# Antibody Fv variants against a helix-turn-helix domain protein

The target is a helix-turn-helix domain protein from Aeoliella mucimassa.

Target sequence (residues cited without a prefix): MTVPVSRRLLLSREEAAKQLGIGIRTLDAHIKLGNIAHVPMGRLIKLHPQELQRVADEGLPILCPSR

Starting Fv (heavy chain H: and light chain L:, each numbered sequentially): VH: QVQLKESGPGLVAPSQSLSITCTVSGFSDDDQFDSWIRQPPGKGLEWLGVIYDARNKDYNSAFLSRLSISKDNSKSQVFLKMNSLQTDDTAIYYCVRVETVEFLVWGAGTTVTVSS VL: DVLMTQTPLSLPVSLGDQASISCRSSQSVVNSKGNNYLEWYLQKPGQSPQLLIYKASNRFSGVPDRFSGSGSGTDFTLKINRVEAEDLGLYYCFQPLKRPATFGGGTKLEIK

In silico complex, binder last:
Amino acid sequence: MTVPVSRRLLLSREEAAKQLGIGIRTLDAHIKLGNIAHVPMGRLIKLHPQELQRVADEGLPILCPSR
Amino acid sequence: QVQLKESGPGLVAPSQSLSITCTVSGFSDDDQFDSWIRQPPGKGLEWLGVIYDARNKDYNSAFLSRLSISKDNSKSQVFLKMNSLQTDDTAIYYCVRVETVEFLVWGAGTTVTVSS
Amino acid sequence: DVLMTQTPLSLPVSLGDQASISCRSSQSVVNSKGNNYLEWYLQKPGQSPQLLIYKASNRFSGVPDRFSGSGSGTDFTLKINRVEAEDLGLYYCFQPLKRPATFGGGTKLEIK
């Protein structure tokens, strides 16, 4: 467990995948398809906790094109 | 461009198992999802399941006890296995791929007839 | 399971007519971001299905602009402004969000 600092506003890809109970490659594929919203921060990709909650509540599509 | 082709047994006896191979030709990216969908004669389409990788799969609950989906990326193949076939499992079976670049491709389908 | 109900089951038209096909889902297929996860497919005789519309109203690449999708929540419509011979076949709505993913029963677009 990392030492807590001030409240984090964003989650890493690894943290997000762990919270959703899916593999990181699966998370990345859904991000690329636009099924999970992300926040670009330079070369890093971060995720809002509320997006994870939305995904947990609503589920993810299977046969839906990105755009 | 990416093409999918299903290859199956054609005719299968009741209570036996079905195995279908979907072969993907053309190069696609590494981030793809593959589904199996079937269409009984004169009826609509029925989603069977999806595979992301060996550890991430979802099945239609109606088939959960007898359906297995797998894939072998080194051979560019996706597999469907269904046990305990009955005559109402007669259908055209399709594989379908969603990719992050070329986002959705259907195979041509393969007909499976379950009959004595 | 989400039941997808299409009407009509058969839609006879003359070429050049406007056609309208309805799809109703038994549960909402919209997420909190307003994405309506509803797709329309056309299956021409002897072919596999082809995607026309995704997320209720977005035309897939290469689909003519005479096809349009609308609706939200549980009620969706596909319209074909001027039917051409190549548009004849079976139309299916599909929800890809809720497990199991489910298709409507189909609508046959055919010549009068």

Nothing here is measured: all structures and effects on binding are model predictions.

## 1. H:E102N

If the binder is given H:E102N in CDR-H3, it will likely bind the target better. The starting design has no reliable docked position, whereas the variant places H:N102 at the edge of P65 and S66. Such faint contact explains little, though removing a negative charge may suit these uncharged residues. This variant becomes the template.

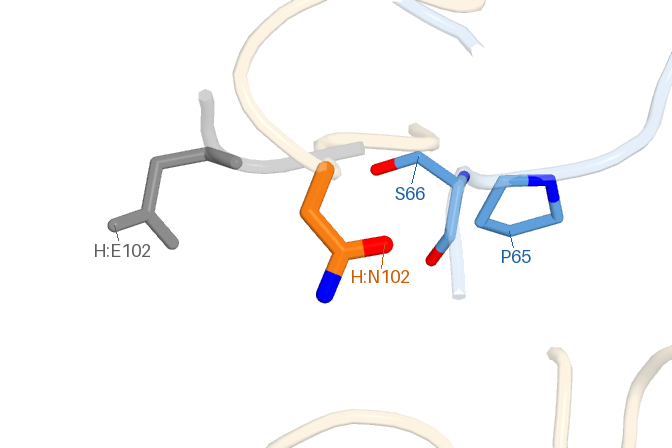
H:E102N beside P65 and S66, with the old side chain in gray, the new one in orange and target residues in blue. The close-ups each come from a single predicted structure, whose polar contacts are dashed; some don't hold up in repeat predictions, and the text doesn't count them.

## 2. H:V98W

The H:V98W variant's predicted affinity for the target falls sharply. In the template, this CDR-H3 valine rests against L63, and with tryptophan the complex cannot be modelled with confidence. The indole is hydrophobic too, but probably too bulky to preserve the fit. The template keeps valine.

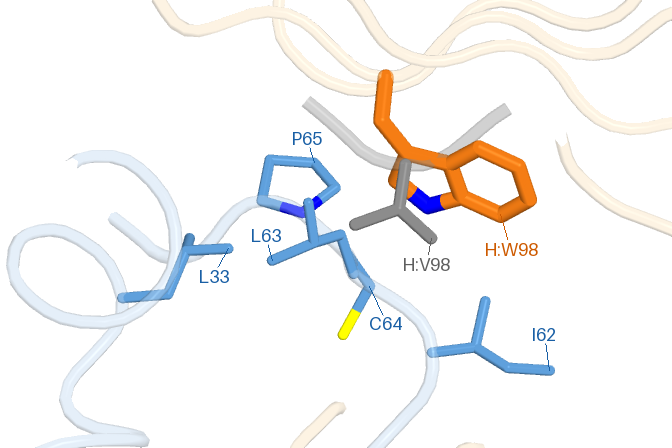
H:V98W with target L33 and I62 through P65.

## 3. L:L97G

Introduced into CDR-L3, L:L97G is a large setback for predicted binding. The leucine lies against L60 and P61, a nonpolar stretch of target loop. Glycine offers no side chain to cover them, which may be why no dependable binding geometry remains. The replacement is dropped.

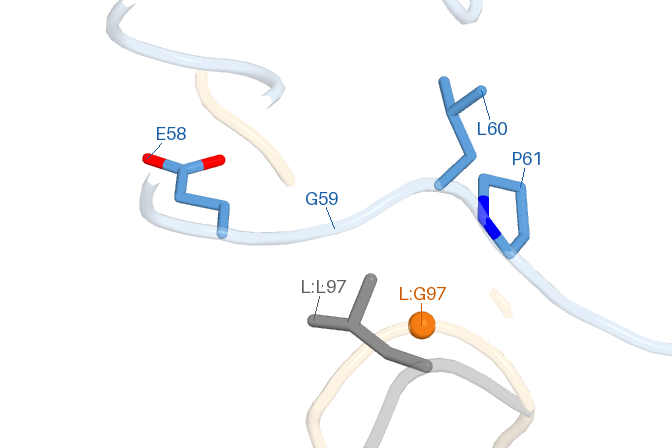
L:L97G with target E58 through P61.

## 4. L:F60S

In the L:F60S variant, the modelled interaction with the target is roughly preserved. The CDR-L2 phenylalanine sits against P65, while serine makes no lasting contact. Aromatic rings often pair well with proline, but this pairing appears dispensable. With no gain, the template stays as it is.

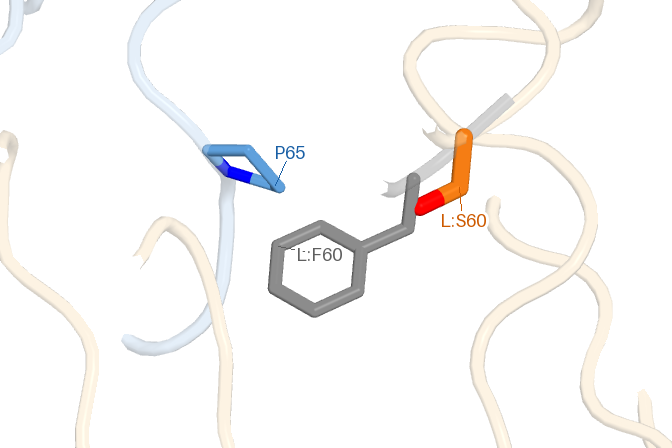
L:F60S with target P65.

## 5. H:D31T

Given H:D31T in CDR-H1, the binder will likely bind the target better. Aspartate forms a salt bridge with R25 and touches A29. Threonine gives up the bridge and settles against A29, K32 and L33. Its methyl group plausibly suits this helix face, including the hydrocarbon stem of K32, while an exposed salt bridge may be worth little in water. The template now carries H:T31.

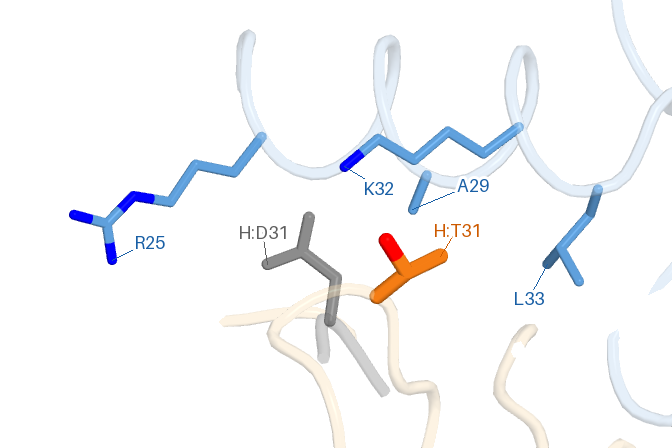
H:D31T with target R25, A29, K32 and L33.

## 6. H:F103S and L:E39I

With H:F103S in CDR-H3 and L:E39I in CDR-L1, predicted affinity decreases. H:F103 grazes P65 and S66, and serine has no stable contact. L:E39 skims L63, C64 and P65, whereas isoleucine packs against C64 alone.

Elsewhere, H:T31 loses K32, H:V98 loses L33 and L:P96 loses L63. These scattered losses suggest a shift in how the Fv sits, though neither replacement can be singled out. Neither is kept.

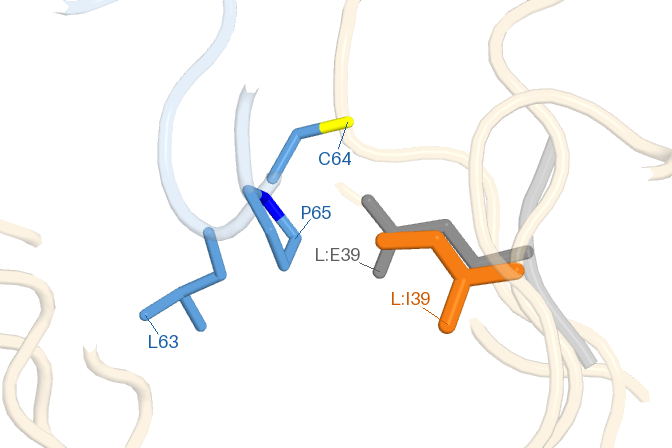
L:E39I with target L63, C64 and P65.

## 7. L:S32G

Introduced into CDR-L1, L:S32G is a severe setback for computed binding. Serine hydrogen-bonds to E58 through both its backbone and its side chain. Glycine retains only the backbone bond, and L:L97 also comes away from L60. The hydroxyl, a good donor for a carboxylate, seems to help anchor the light chain. Serine stays.

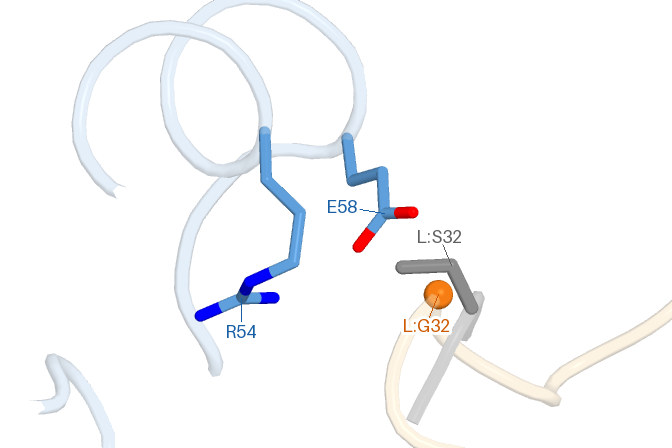
L:S32G with target R54 and E58.

## 8. H:Y52T

In the H:Y52T variant, the predicted interaction is greatly weakened. The CDR-H2 tyrosine leans on T26 in a target helix, and with threonine the Fv has no convincing placement. A short, branched side chain may be unable to reach T26. The template is unchanged.

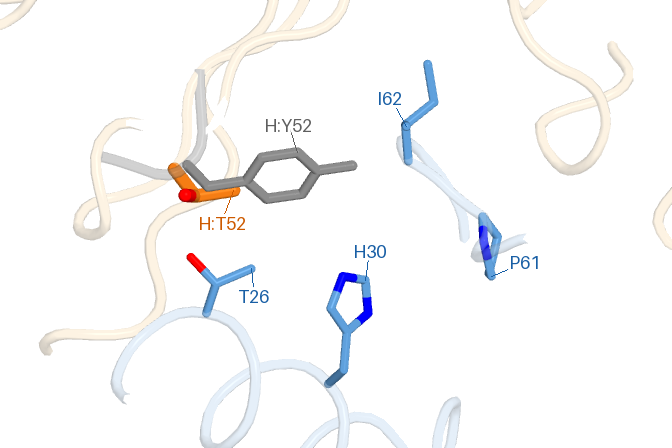
H:Y52T laid onto the template's pose, with target T26, H30, P61 and I62.

## 9. H:S35G and H:Y52E

If the binder is given H:S35G in CDR-H1 and H:Y52E in CDR-H2, it will likely bind far worse. The template sets H:S35 against L63 and H:Y52 against T26, but the variant's docking is too uncertain to assign contacts. Glycine could leave a gap by L63, and glutamate could place a poorly solvated charge in the interface. Their effects cannot be separated, and both are discarded.

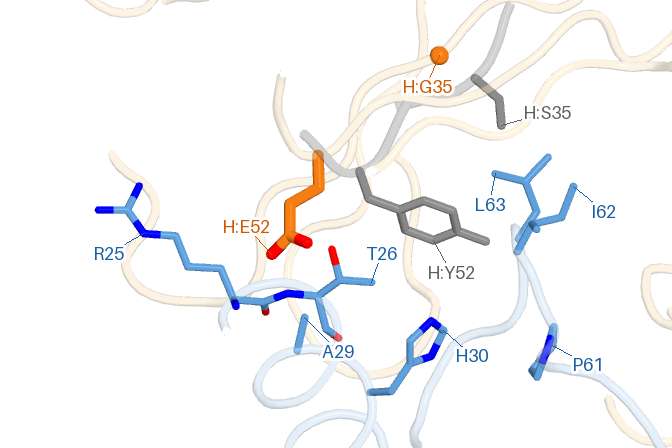
H:S35G and H:Y52E laid onto the template's pose, with target residues including T26, H30 and L63.

## 10. L:L97P

The L:L97P variant's computed affinity drops steeply. Leucine's packing against L60 and P61 gives way to a complex with no trustworthy geometry. Proline is nonpolar, but it is short and constrains the CDR-L3 backbone. Together with the glycine result, this suggests a need for leucine's reach, its backbone shape or both. Leucine is retained.

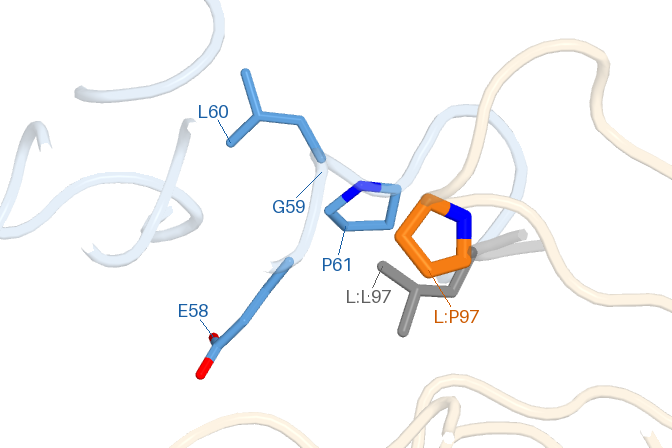
L:L97P with target E58 through P61.

## 11. H:T31Q and H:V98W

Introduced together, H:T31Q and H:V98W are a setback for predicted binding. Glutamine only brushes R25, abandoning threonine's contacts with A29, K32 and L33. Tryptophan keeps valine's contact with L63 but exchanges L33 for P65.

The neighbors rearrange as well. H:F33 moves from H30 and L33 to T26 and L63, H:Y52 gains L63, and H:S35 loses it. Tryptophan can thus be accommodated in this pairing, but apparently with the heavy chain pulled away from L33. Neither replacement enters the template.

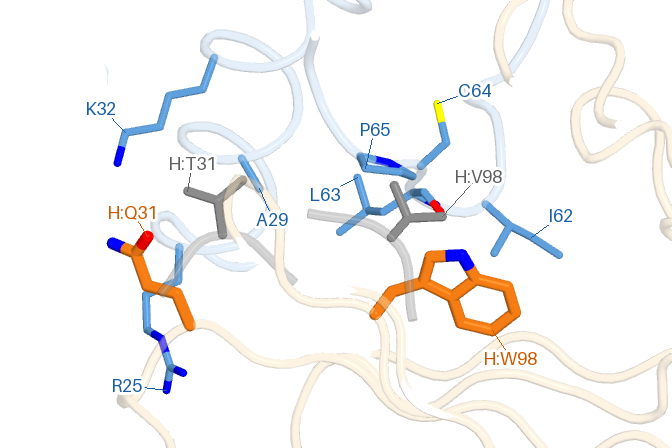
H:T31Q and H:V98W with target R25, A29, K32 and I62 through P65.

## 12. L:S32H

In the L:S32H variant, the modelled interaction is much weaker. Histidine lies against R54 and loses serine's hydrogen bonds to E58. H:Y52 gains H30 and H:L104 gains L63, but H:T31 loses K32, L:P96 loses L63 and L:L97 loses L60. Both deleting and enlarging this side chain are costly, which points to a need for a small donor beside E58. Serine again stays.

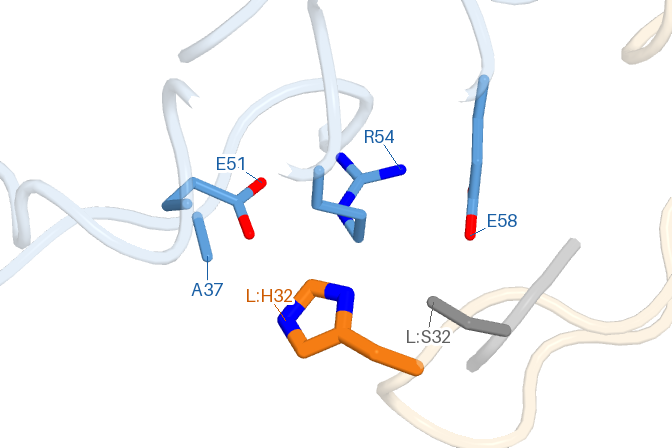
L:S32H with target A37, E51, R54 and E58.

## 13. L:K33Y

If the binder is given L:K33Y in CDR-L1, it will likely bind about as well as before. Lysine forms a salt bridge with E51, but also lies against the like-charged R54. Tyrosine hydrogen-bonds to E51 and packs against both residues. Losing the attraction may be balanced by shedding the repulsion and adding ring contact. The template keeps lysine.

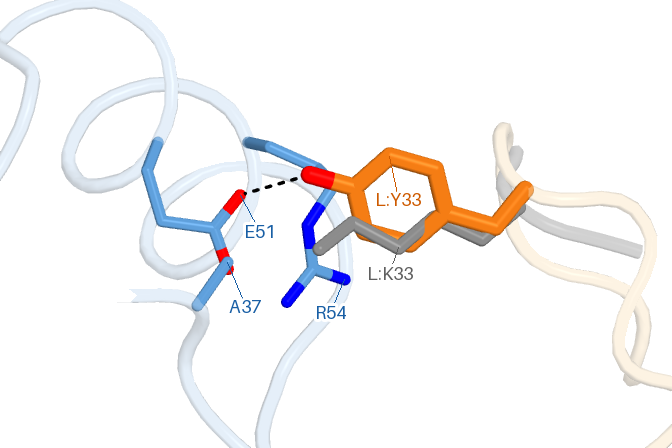
L:K33Y with target A37, E51 and R54.

## 14. H:V98L and H:F103K

With H:V98L and H:F103K, both in CDR-H3, predicted affinity increases. Leucine touches L33 and L63, as valine does. Lysine has no persistent target contact, so phenylalanine's light touch on P65 and S66 is gone.

Nearby, H:T100 gains A29, and H:N102 now packs against P65 and hydrogen-bonds to the S66 backbone. H:T31 loses K32 and L:P96 loses L63. The loop may be better seated overall, though the credit cannot be divided between the replacements. Both join the template.

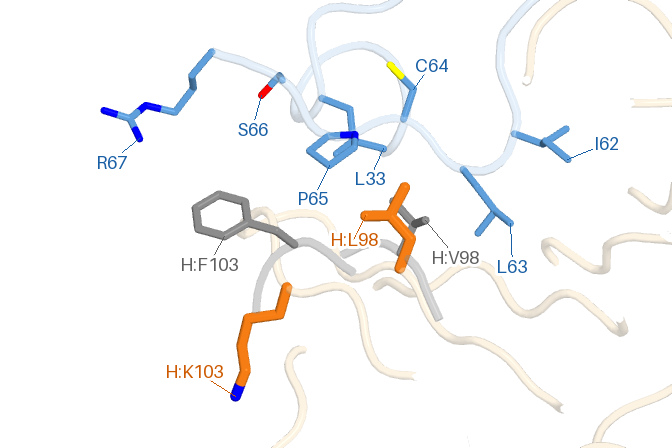
H:V98L and H:F103K with target L33 and I62 through R67.

## 15. H:Y52A and H:T100R

Introduced together, H:Y52A in CDR-H2 and H:T100R in CDR-H3 are a major setback for predicted binding. The template has H:Y52 on T26 and H:T100 against A29, K32 and L33, while the variant finds no reliable position. Alanine may be too short for T26, and arginine brings bulk and positive charge toward K32. Either could be responsible, and neither is kept.

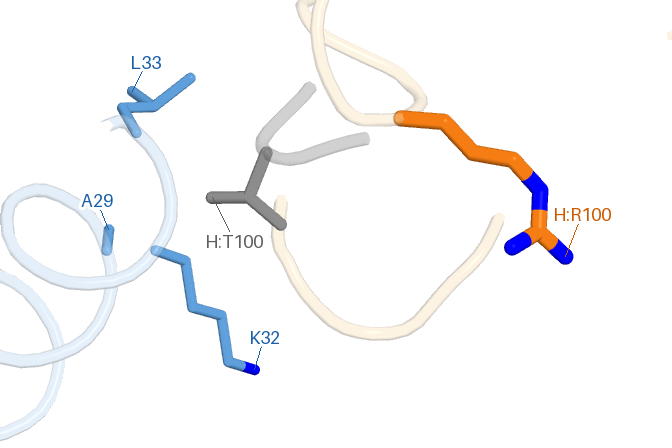
H:T100R laid onto the template's pose, with target A29, K32 and L33.

## 16. H:L104Q

In the H:L104Q variant, the computed interaction is weakened. This CDR-H3 leucine rests on P65. Glutamine instead hydrogen-bonds to the L63 backbone, and L:F94 gains contact with I62. The new bond probably does not repay the cost of desolvating an amide and uncovering the proline. The template keeps leucine.

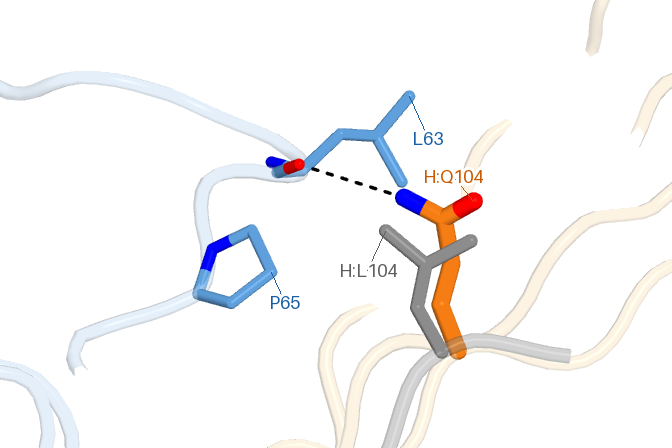
H:L104Q with target L63 and P65.

## 17. H:N56D and H:V101N

Given H:N56D in CDR-H2 and H:V101N in CDR-H3, the binder will likely bind the target better. Aspartate repeats asparagine's contacts, packing against I22 and T26 and hydrogen-bonding to T26 and the G23 backbone. Neither residue at H:101 engages the target consistently.

These contacts do not explain the gain. A carboxylate may accept hydrogen bonds more strongly near the start of a helix, but neither replacement is tested alone. Both are carried forward.

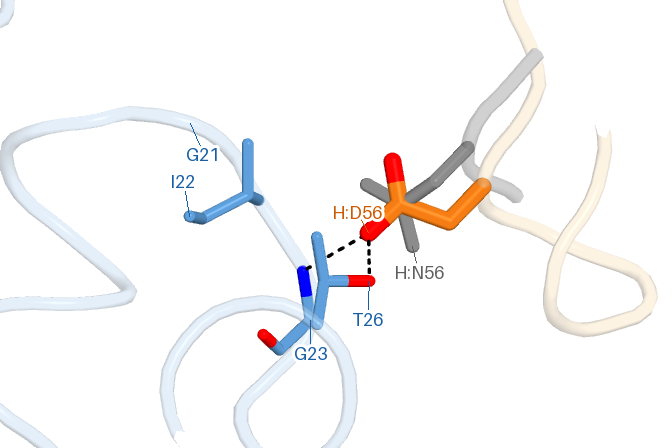
H:N56D with target G21, I22, G23 and T26.

## 18. H:Y52Q

The H:Y52Q variant's predicted affinity is about maintained. Glutamine keeps tyrosine's packing against T26 and adds a hydrogen bond to it, and H:F33 also gains T26. An aromatic ring therefore appears unnecessary in this template if a neutral side chain can reach T26. Tyrosine remains.

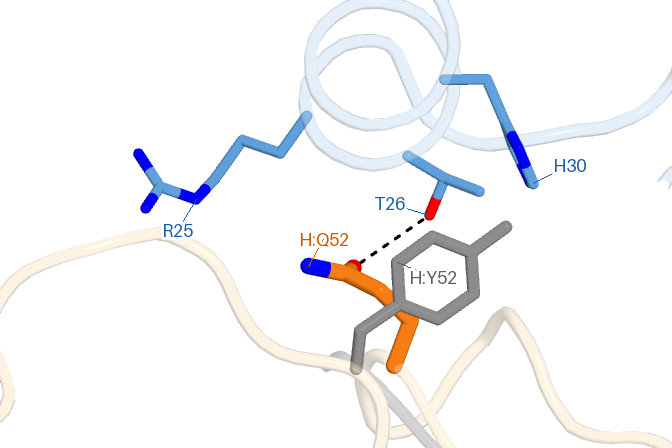
H:Y52Q with target R25, T26 and H30.

## The resulting design

The best design is variant 17, which carries H:D31T, H:N56D, H:V98L, H:V101N, H:E102N and H:F103K. It has a confidently modelled interface and is predicted to bind far better than the starting Fv.

Final sequence: VH: QVQLKESGPGLVAPSQSLSITCTVSGFSDDTQFDSWIRQPPGKGLEWLGVIYDARDKDYNSAFLSRLSISKDNSKSQVFLKMNSLQTDDTAIYYCVRLETNNKLVWGAGTTVTVSS VL: DVLMTQTPLSLPVSLGDQASISCRSSQSVVNSKGNNYLEWYLQKPGQSPQLLIYKASNRFSGVPDRFSGSGSGTDFTLKINRVEAEDLGLYYCFQPLKRPATFGGGTKLEIK

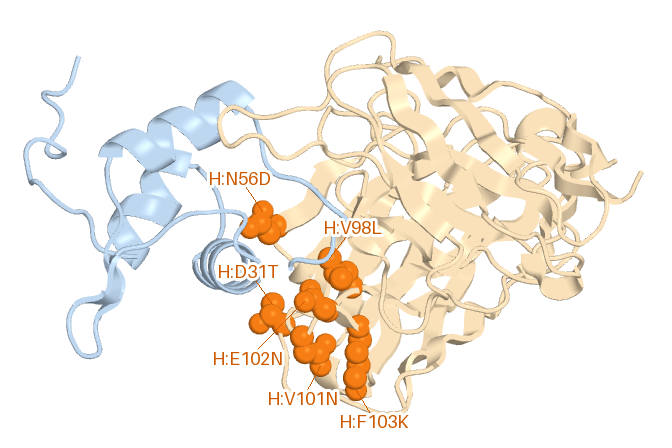
The final complex, with the target in pale blue, the binder in pale orange and side chains that differ from the start as orange spheres.

## What the predictions favor for this target

Along the target loop from L60 to R67, the predictions favor nonpolar packing with well-placed hydrogen bonds. L:L97 covers L60 and P61, H:L98 meets L63 and C64, and H:L104 rests on P65. Aliphatic side chains of moderate size suit these positions, while H:N102 supplies a neutral amide that bonds to S66. H:W47 and H:V50 against I62, and L:Y54 along P65 to R67, also contribute contacts but are untested.

On the helix from R25 to L33, compact threonines at H:31 and H:100 fit beside A29. A long, neutral tyrosine or glutamine at H:52 reaches T26, and H:D56 accepts hydrogen bonds from G23 and T26. At E58, the preference is for the small hydroxyl of L:S32. There is more freedom at L:33, where lysine and tyrosine fare alike, and at L:60, which tolerates serine.

The predictions disfavor glycine or proline at L:97, glycine or histidine at L:32, threonine at H:52, tryptophan at H:98 and glutamine at H:104. A salt bridge or an extra hydrogen bond is no sure benefit here when it comes at the expense of close nonpolar packing.